# Designing a minibinder against PscG

The target is PscG, a bacterial type 3 secretion chaperone: MDTSLIRELAELALAGSGQHCHEEALCIAEWLERLGQDEAARLIRISSLANQGRYQEALAFAHGNPWPALEPWFALCEWHLGLGAALDRRLAGLGGSSDPALADFAAGMRAQVRT

The starting binder has 73 residues: MSKKEKIAEALYKVYEEAGEDSSFEELLEEVKKSDDEEGIKKFVLRIIARLIDKLDEPKIEEFVKEVFSALKE

The predicted pose of the binder on its target:
């Protein structure tokens, strides 16, 4: 399966989960898992759970997470749950990331949550 | 062909492959109910989820490629 096609499928599932198509998003995630596309599938599952307000269930995937691209979703879940200490630790780790997108996310979110 | 007609044609192909009983005209009317690109994407997602167990991976890939190609026009 082509990398650009996997990205387009993930974008479809994310758009659907933002519009209450969570069962459909789950079907796509399960299909991607059967095809060995575990990172894209996990992203869909986590974003769908977070969009449903199921933040604790989304955070169950955070332990041992091998994919840094998922970390912003975990930070958003911690923020919604009021888990300030966990959020601060996660954002500090992301701020040290070699990936500029993750470092920028962390800086932006730290600025937003600072009071 | 228009963007929505190309998408309806792609839908018709996968419906025939899956054994679904819908005409091109019915599928075109379903596509036309979507006001924007995000609505079309939502509709496409629902079709994939419904047909995913009835179609081989190459047919799903072909369908997705055809839809996204039409959306880029």
């Amino acid at each position: 399966m082509d990398t650009s096609l996997i990205r387009e499928l993930a974008e479809l599932a994310l758009a659907g989960s933002g519009q209450h198509c969570h069962e459909e998003a789950l079907c796509i995630a399960e299909w991607l898992e059967r095809l060995g596309q575990d990172e894209a599938a996990r992203l869909i599952r986590i974003s769908s759970l977070a969009n449903q307000g199921r933040y604790q269930e989304a955070l169950a995937f955070a332990h041992g997470n091998p994919w840094p691209a998922l970390e912003p979703w975990f930070a958003l879940c911690e923020w919604h749950l009021g888990l300030g200490a966990a959020l601060d630790r996660r954002l500090a780790g992301l701020g040290g990331s070699s990936d500029p997108a993750l470092a920028d996310f962390a800086a932006g979110m730290r600025a937003q949550v600072r009071t | 062909m228009s963007k929505k007609e190309k998408i309806a044609e792609a839908l018709y192909k996968v419906y025939e492959e899956a054994g679904e009983d819908s005409s091109f005209e019915e599928l075109l009317e379903e596509v036309k109910k979507s006001d924007d690109e995000e609505g079309i994407k939502k509709f496409v997602l629902r079709i994939i989820a419904r047909l995913i167990d009835k179609l081989d991976e190459p047919k799903i890939e072909e369908f997705v490629k055809e839809v996204f190609s039409a959306l880029k026009e």

The site on PscG is mostly helical, with hydrophobic Leu5, Leu9, Leu12, Ile28 and Trp31 alongside polar Glu8, Glu11, Gln19 and Glu24. The binder meets it with helices 3 and 4. Every mutation below is in the binder, and the residues it contacts are PscG's.

All structures and outcomes here are computed, coming from predicted models assessed at the interface rather than from measurements. Each step is made on, and compared with, the best design so far.

## Along helices 3 and 4

Q: What does Arg46→Gly + Ile52→Leu + Glu61→Tyr do?

A: The calculation disfavors it. The original residues touch PscG's Cys21 and Glu24, Trp31, and Leu5, respectively. The mutant cannot be placed reliably on the target, so its contacts offer no explanation.

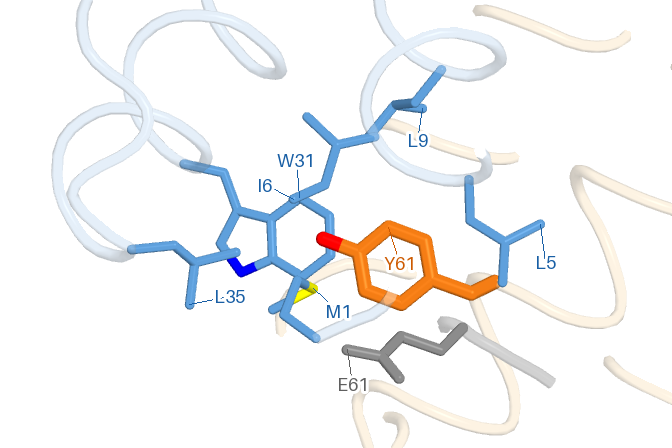
Glu61→Tyr near Leu5 and Trp31, with the old side chain gray, the new one orange and target residues blue. Throughout, dashed lines are the polar contacts of just the one model drawn; the text goes by what most predictions agree on, which may be fewer bonds.

Q: How does Lys42→Ala fare?

A: It is strongly favored and becomes the best design so far. On helix 3, lysine lies against PscG's Gln19 and Cys21, while alanine keeps only Gln19. The binder's Phe68 also gains Glu11. Removing a long side chain may let the helices settle better.

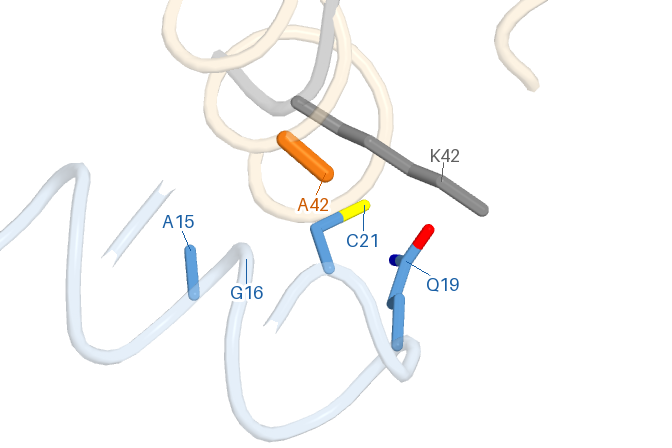
Lys42→Ala beside the target's Gln19 and Cys21.

Q: What about Asp53→Asn?

A: The calculation is indifferent, and aspartate stays. In this comparison both side chains only graze PscG's Arg34, suggesting that the negative charge adds little.

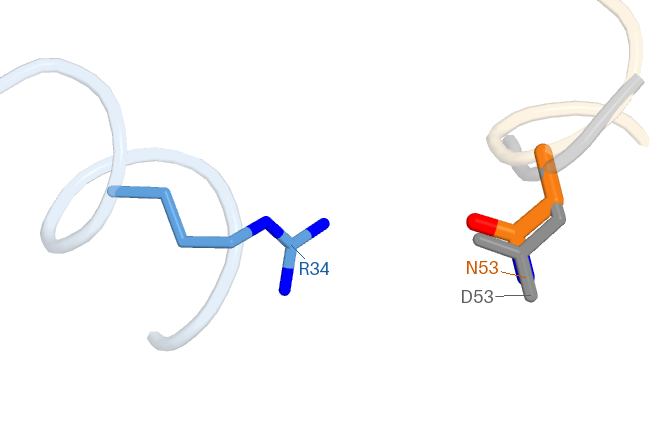
Asp53→Asn beside the target's Arg34.

Q: What comes of Leu45→Tyr + Glu57→Asp + Lys65→Gln?

A: This step is strongly disfavored. Tyrosine keeps leucine's contacts around PscG's Leu12, Gly16 and Ile28 and adds Cys21, but its ring may crowd the helices. Asp57 hydrogen-bonds to Trp31 and loses Leu35. Gln65 gives up lysine's salt bridge to Asp2 and hydrogen bond to Ser4. Any of these could contribute.

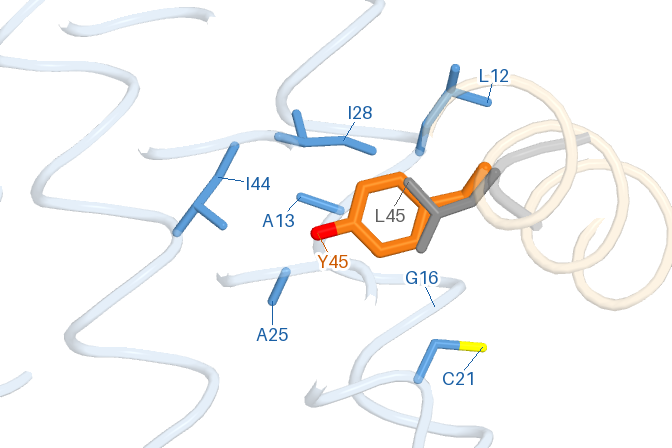
Leu45→Tyr among the target's Leu12, Gly16, Cys21 and Ile28.

Q: And Arg46→Phe + Asp53→Ser + Ile60→Met?

A: The calculation strongly disfavors these. They replace side chains facing PscG's Glu24, Arg34 and Trp31, respectively. No dependable model of the complex emerges, leaving the cause open.

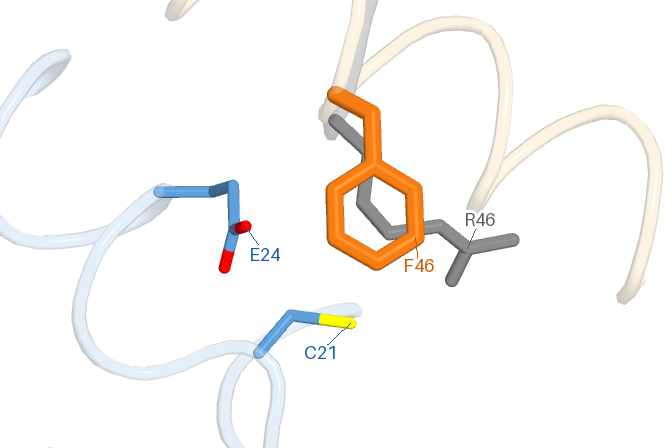
Arg46→Phe near the target's Cys21 and Glu24.

## Helix 4 and its neighbors

Q: What happens with Phe68→His?

A: It is heavily disfavored. Phenylalanine rests on PscG's Glu8, Glu11 and Leu12, whereas histidine reaches only Glu8. The smaller, more polar ring probably covers this patch poorly, since even glutamates offer nonpolar stems to pack against.

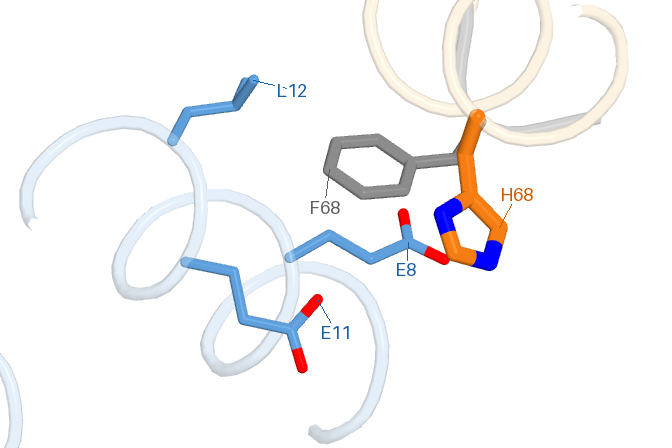
Phe68→His by the target's Glu8, Glu11 and Leu12.

Q: How is Arg46→Met + Glu61→Asp + Phe68→Met received?

A: It is disfavored by the calculation. Each position keeps its partners, and the binder's Lys72 even gains a salt bridge to PscG's Glu8, so the contacts do not explain the result. Losing a positive charge near Glu24, or a rigid ring over Leu12, might matter.

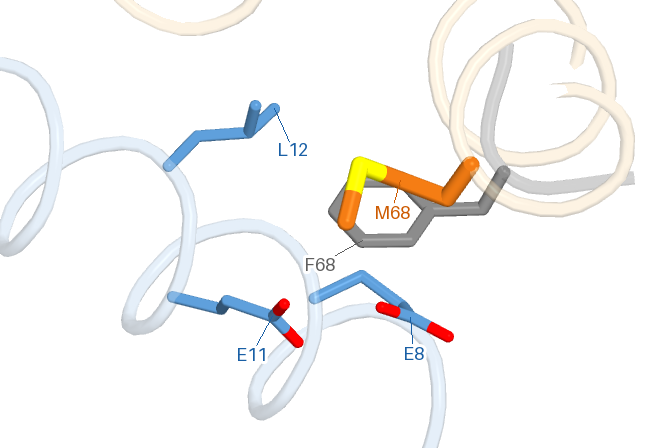
Phe68→Met by the target's Glu8, Glu11 and Leu12.

Q: What does Ile60→Phe do?

A: The calculation disfavors it by a wide margin. The ring keeps isoleucine's contact with PscG's Trp31 and adds Met1. Across the interface, though, the binder's Lys41 loses Ala15 and its salt bridge to Glu11, and Val44 leaves Leu12. The added bulk seems to tilt the binder.

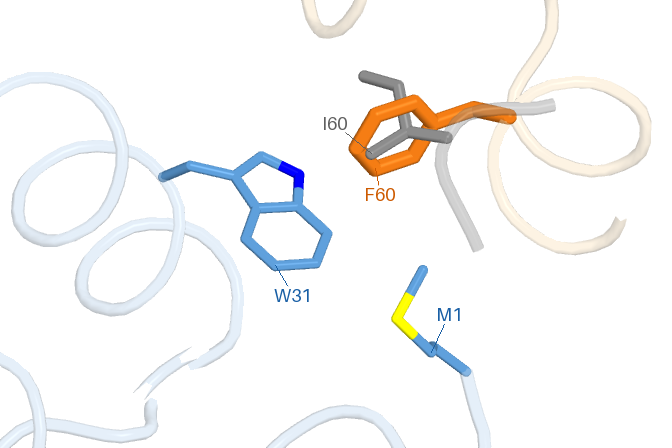
Ile60→Phe next to the target's Met1 and Trp31.

## Helix 3 opposite Leu12 and Ile28

Q: How does Lys41→Arg + Val44→Ile + Leu45→Ile turn out?

A: Conservative as they are, these mutations are disfavored together. Arg41 stays against PscG's Leu12 and Ala15 but lacks the Glu11 salt bridge. Ile44 keeps Leu12, and Ile45 loses Gly16 and Ala25. The binder's Lys65 also loses its bridge to Asp2, so weaker charge pairing may play a part.

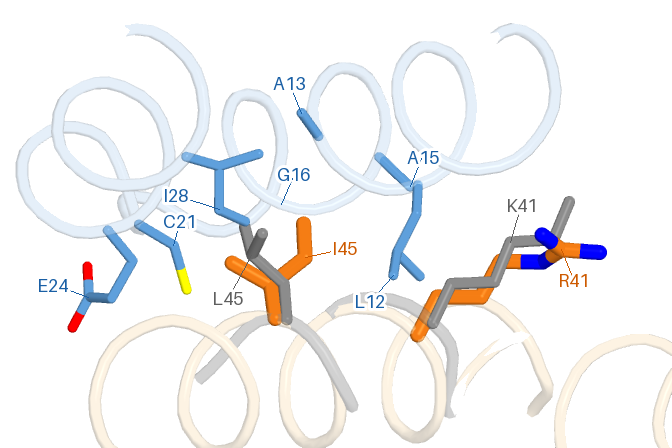
Leu45→Ile and Lys41→Arg near the target's Leu12, Ala15 and Ile28.

Q: What about Lys41→Met + Leu45→Phe + Ile48→Met?

A: This trio is strongly disfavored. Met41 cannot form the salt bridge to PscG's Glu11. Phe45 adds Cys21, and Met48 reaches beyond Ile28 to Leu9 and Leu12. The wider hydrophobic contact apparently fails to offset crowding or the lost charge.

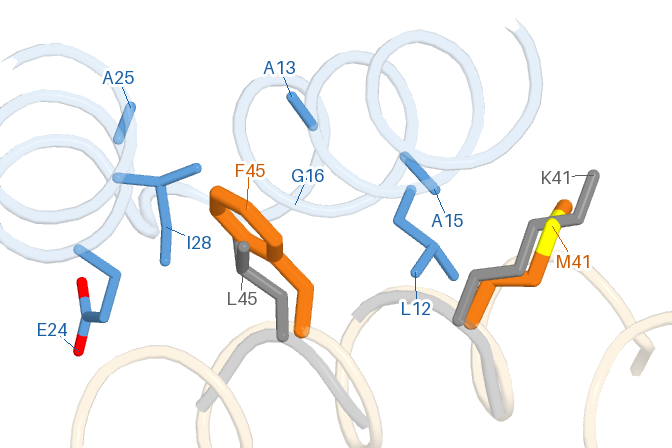
Leu45→Phe and Lys41→Met near the target's Leu12, Ala15 and Ile28.

Q: And Glu38→Gln + Leu45→Lys + Glu61→Tyr?

A: The step is heavily disfavored. Beforehand, Glu38 brushes PscG's Ala15 and Gln19, Leu45 sits among Leu12, Gly16 and Ile28, and Glu61 touches Leu5. The mutant's placement is uncertain. Burying a lysine in that largely nonpolar spot could be costly, but nothing isolates it.

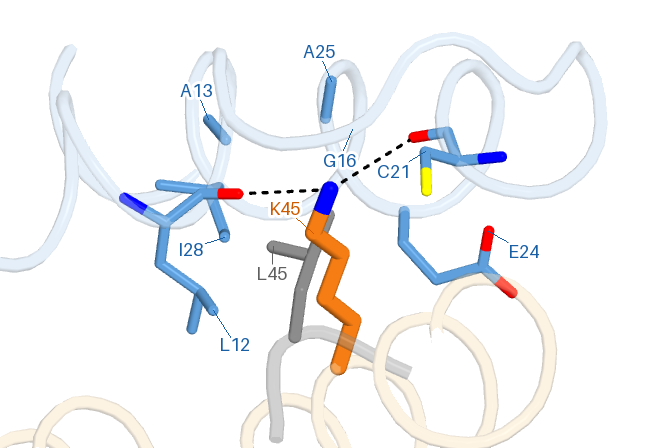
Leu45→Lys among the target's Leu12, Gly16 and Ile28.

Q: What comes of Leu45→Ala?

A: It is favored, giving a new best design so far. Of leucine's broad contacts, alanine retains only PscG's Leu12, while the binder's Val64 gains Leu9. Even leucine may be too bulky here, which fits the results of the combinations containing tyrosine, phenylalanine, isoleucine or lysine.

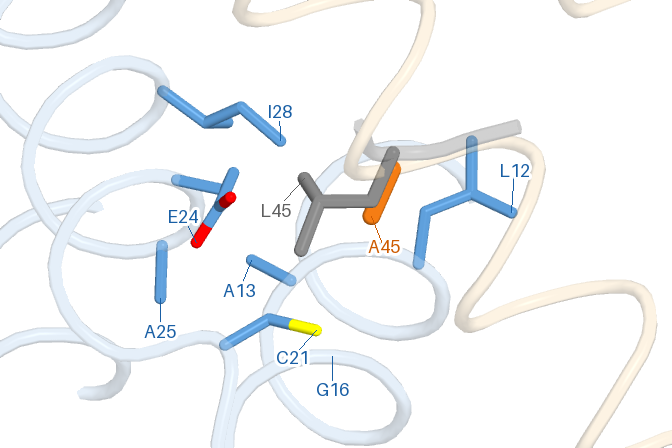
Leu45→Ala facing the target's Leu12, Gly16 and Ile28.

## From Gln19 across to Trp31

Q: How does Arg46→Lys fare?

A: The calculation has no real preference, so arginine remains. Both long, positive side chains lie against PscG's Cys21 and Glu24, and they appear interchangeable.

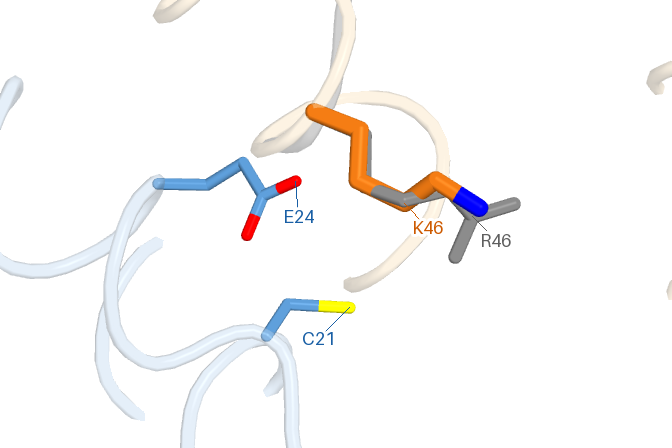
Arg46→Lys beside the target's Cys21 and Glu24.

Q: What happens with Ala42→Ile + Ile52→Pro + Phe68→Tyr?

A: The set is strongly disfavored. The original residues contact PscG's Gln19, its Cys27 and Trp31, and its Leu12 patch, respectively, but the mutant yields no trustworthy arrangement. Proline could disrupt helix 3, though the other mutations may also contribute.

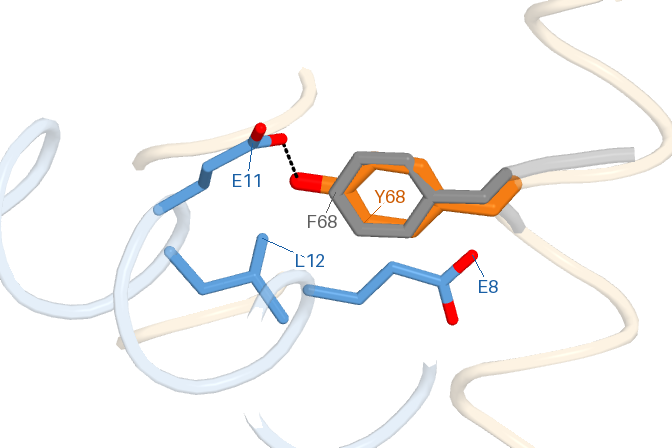
Phe68→Tyr by the target's Glu8, Glu11 and Leu12.

Q: What does Glu38→Gly + Ile48→Thr + Ala49→Lys do?

A: The calculation disfavors it. Position 38 stays marginal, Thr48 trades PscG's Ile28 for Trp31, and Lys49 adds Glu23 to alanine's Glu24 and Cys27, without a salt bridge. Less hydrophobic cover for Ile28 is a possible cost, as is a flexible glycine in a helix.

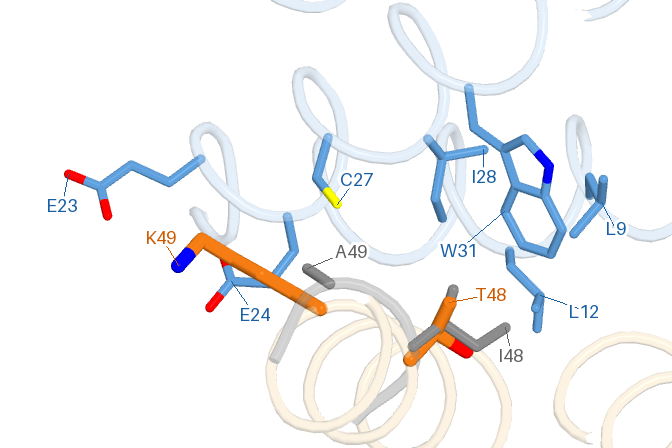
Ala49→Lys and Ile48→Thr near the target's Glu23, Glu24, Ile28 and Trp31.

Q: How does Leu11→Ser + Ile48→Leu + Ile60→Val turn out?

A: The combination is favored and carried forward. The binder's position 11, on helix 1, has no lasting target contact before or after. Leu48 keeps PscG's Ile28, and Val60 keeps Trp31. The binder's Val64 gains Glu8 and Lys65 hydrogen-bonds to Ser4, although Ile52 loses Cys27, Glu57 loses Leu35 and Glu61 nears the like-charged Asp2. Helix 4 may seat better, but no single mutation can be credited.

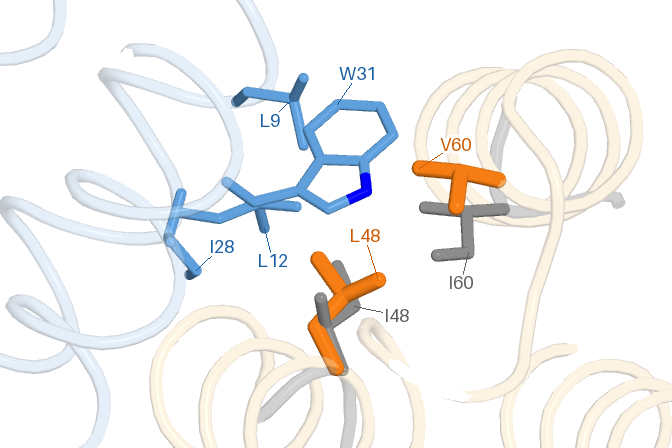
Ile48→Leu and Ile60→Val near the target's Ile28 and Trp31.

Q: And Ala42→Gln?

A: It is disfavored, and alanine stays. Glutamine exchanges PscG's Gln19 for Ala15, Gly16 and Cys21. The binder's Glu38 gains a hydrogen bond to the Gly16 backbone, but Arg46 loses Cys21. As with lysine, a longer side chain seems to get in the way.

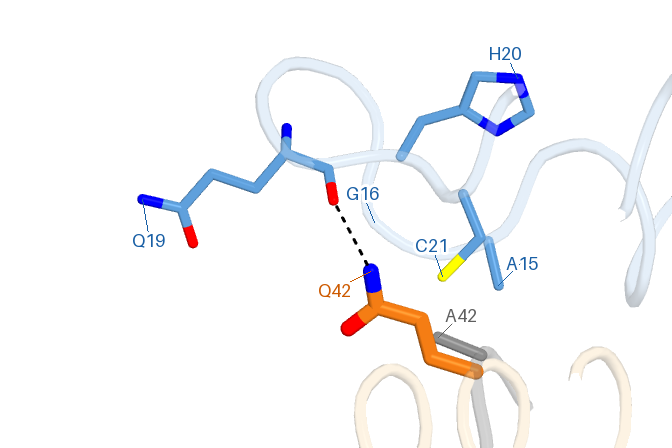
Ala42→Gln near the target's Ala15, Gly16, Gln19 and Cys21.

## What PscG asks of a binder

The best design overall carries Leu11→Ser + Lys42→Ala + Leu45→Ala + Ile48→Leu + Ile60→Val. The calculation strongly favors it over the start and models its interface with confidence.

Its sequence is: MSKKEKIAEASYKVYEEAGEDSSFEELLEEVKKSDDEEGIKAFVARILARLIDKLDEPKVEEFVKEVFSALKE

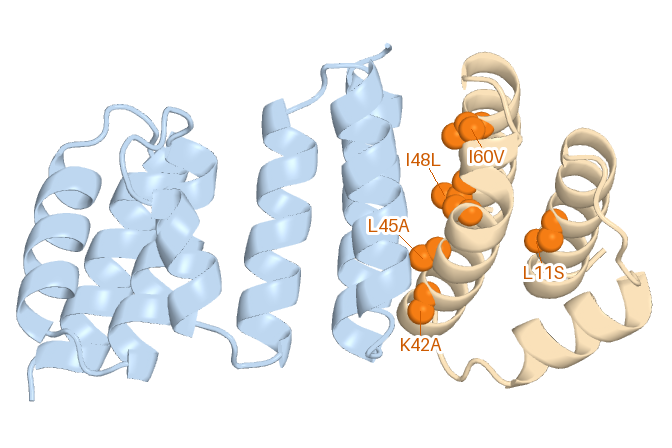
The final complex, with PscG pale blue, the binder pale orange and side chains that differ from the start as orange spheres.

The predictions favor small residues at binder positions 42 and 45, where helix 3 passes PscG's Gln19 and Leu12. Moderate aliphatic side chains carry the center: Val44 against Leu12, Leu48 against Ile28, Ile52 and Val60 against Trp31, and Val64 against Leu5, Leu9 and Leu12. At position 68, phenylalanine is the preferred cover for Glu8, Glu11 and Leu12.

Around this center, the favored model pairs positive residues with PscG's acidic ones: Lys41 with Glu11, and Lys65 with Asp2 and Glu8. Arginine and lysine serve equally at 46. Asp53 bridges to the target's Arg34 in the final model, though asparagine makes little difference where tested.

The predictions argue against long side chains at 42, phenylalanine at 60 and histidine at 68. Bulky or charged replacements at 45 and removal of the lysine at 41 or 65 also look risky, on evidence from combined mutations. On this surface, touching more of the target often leaves a design less favored.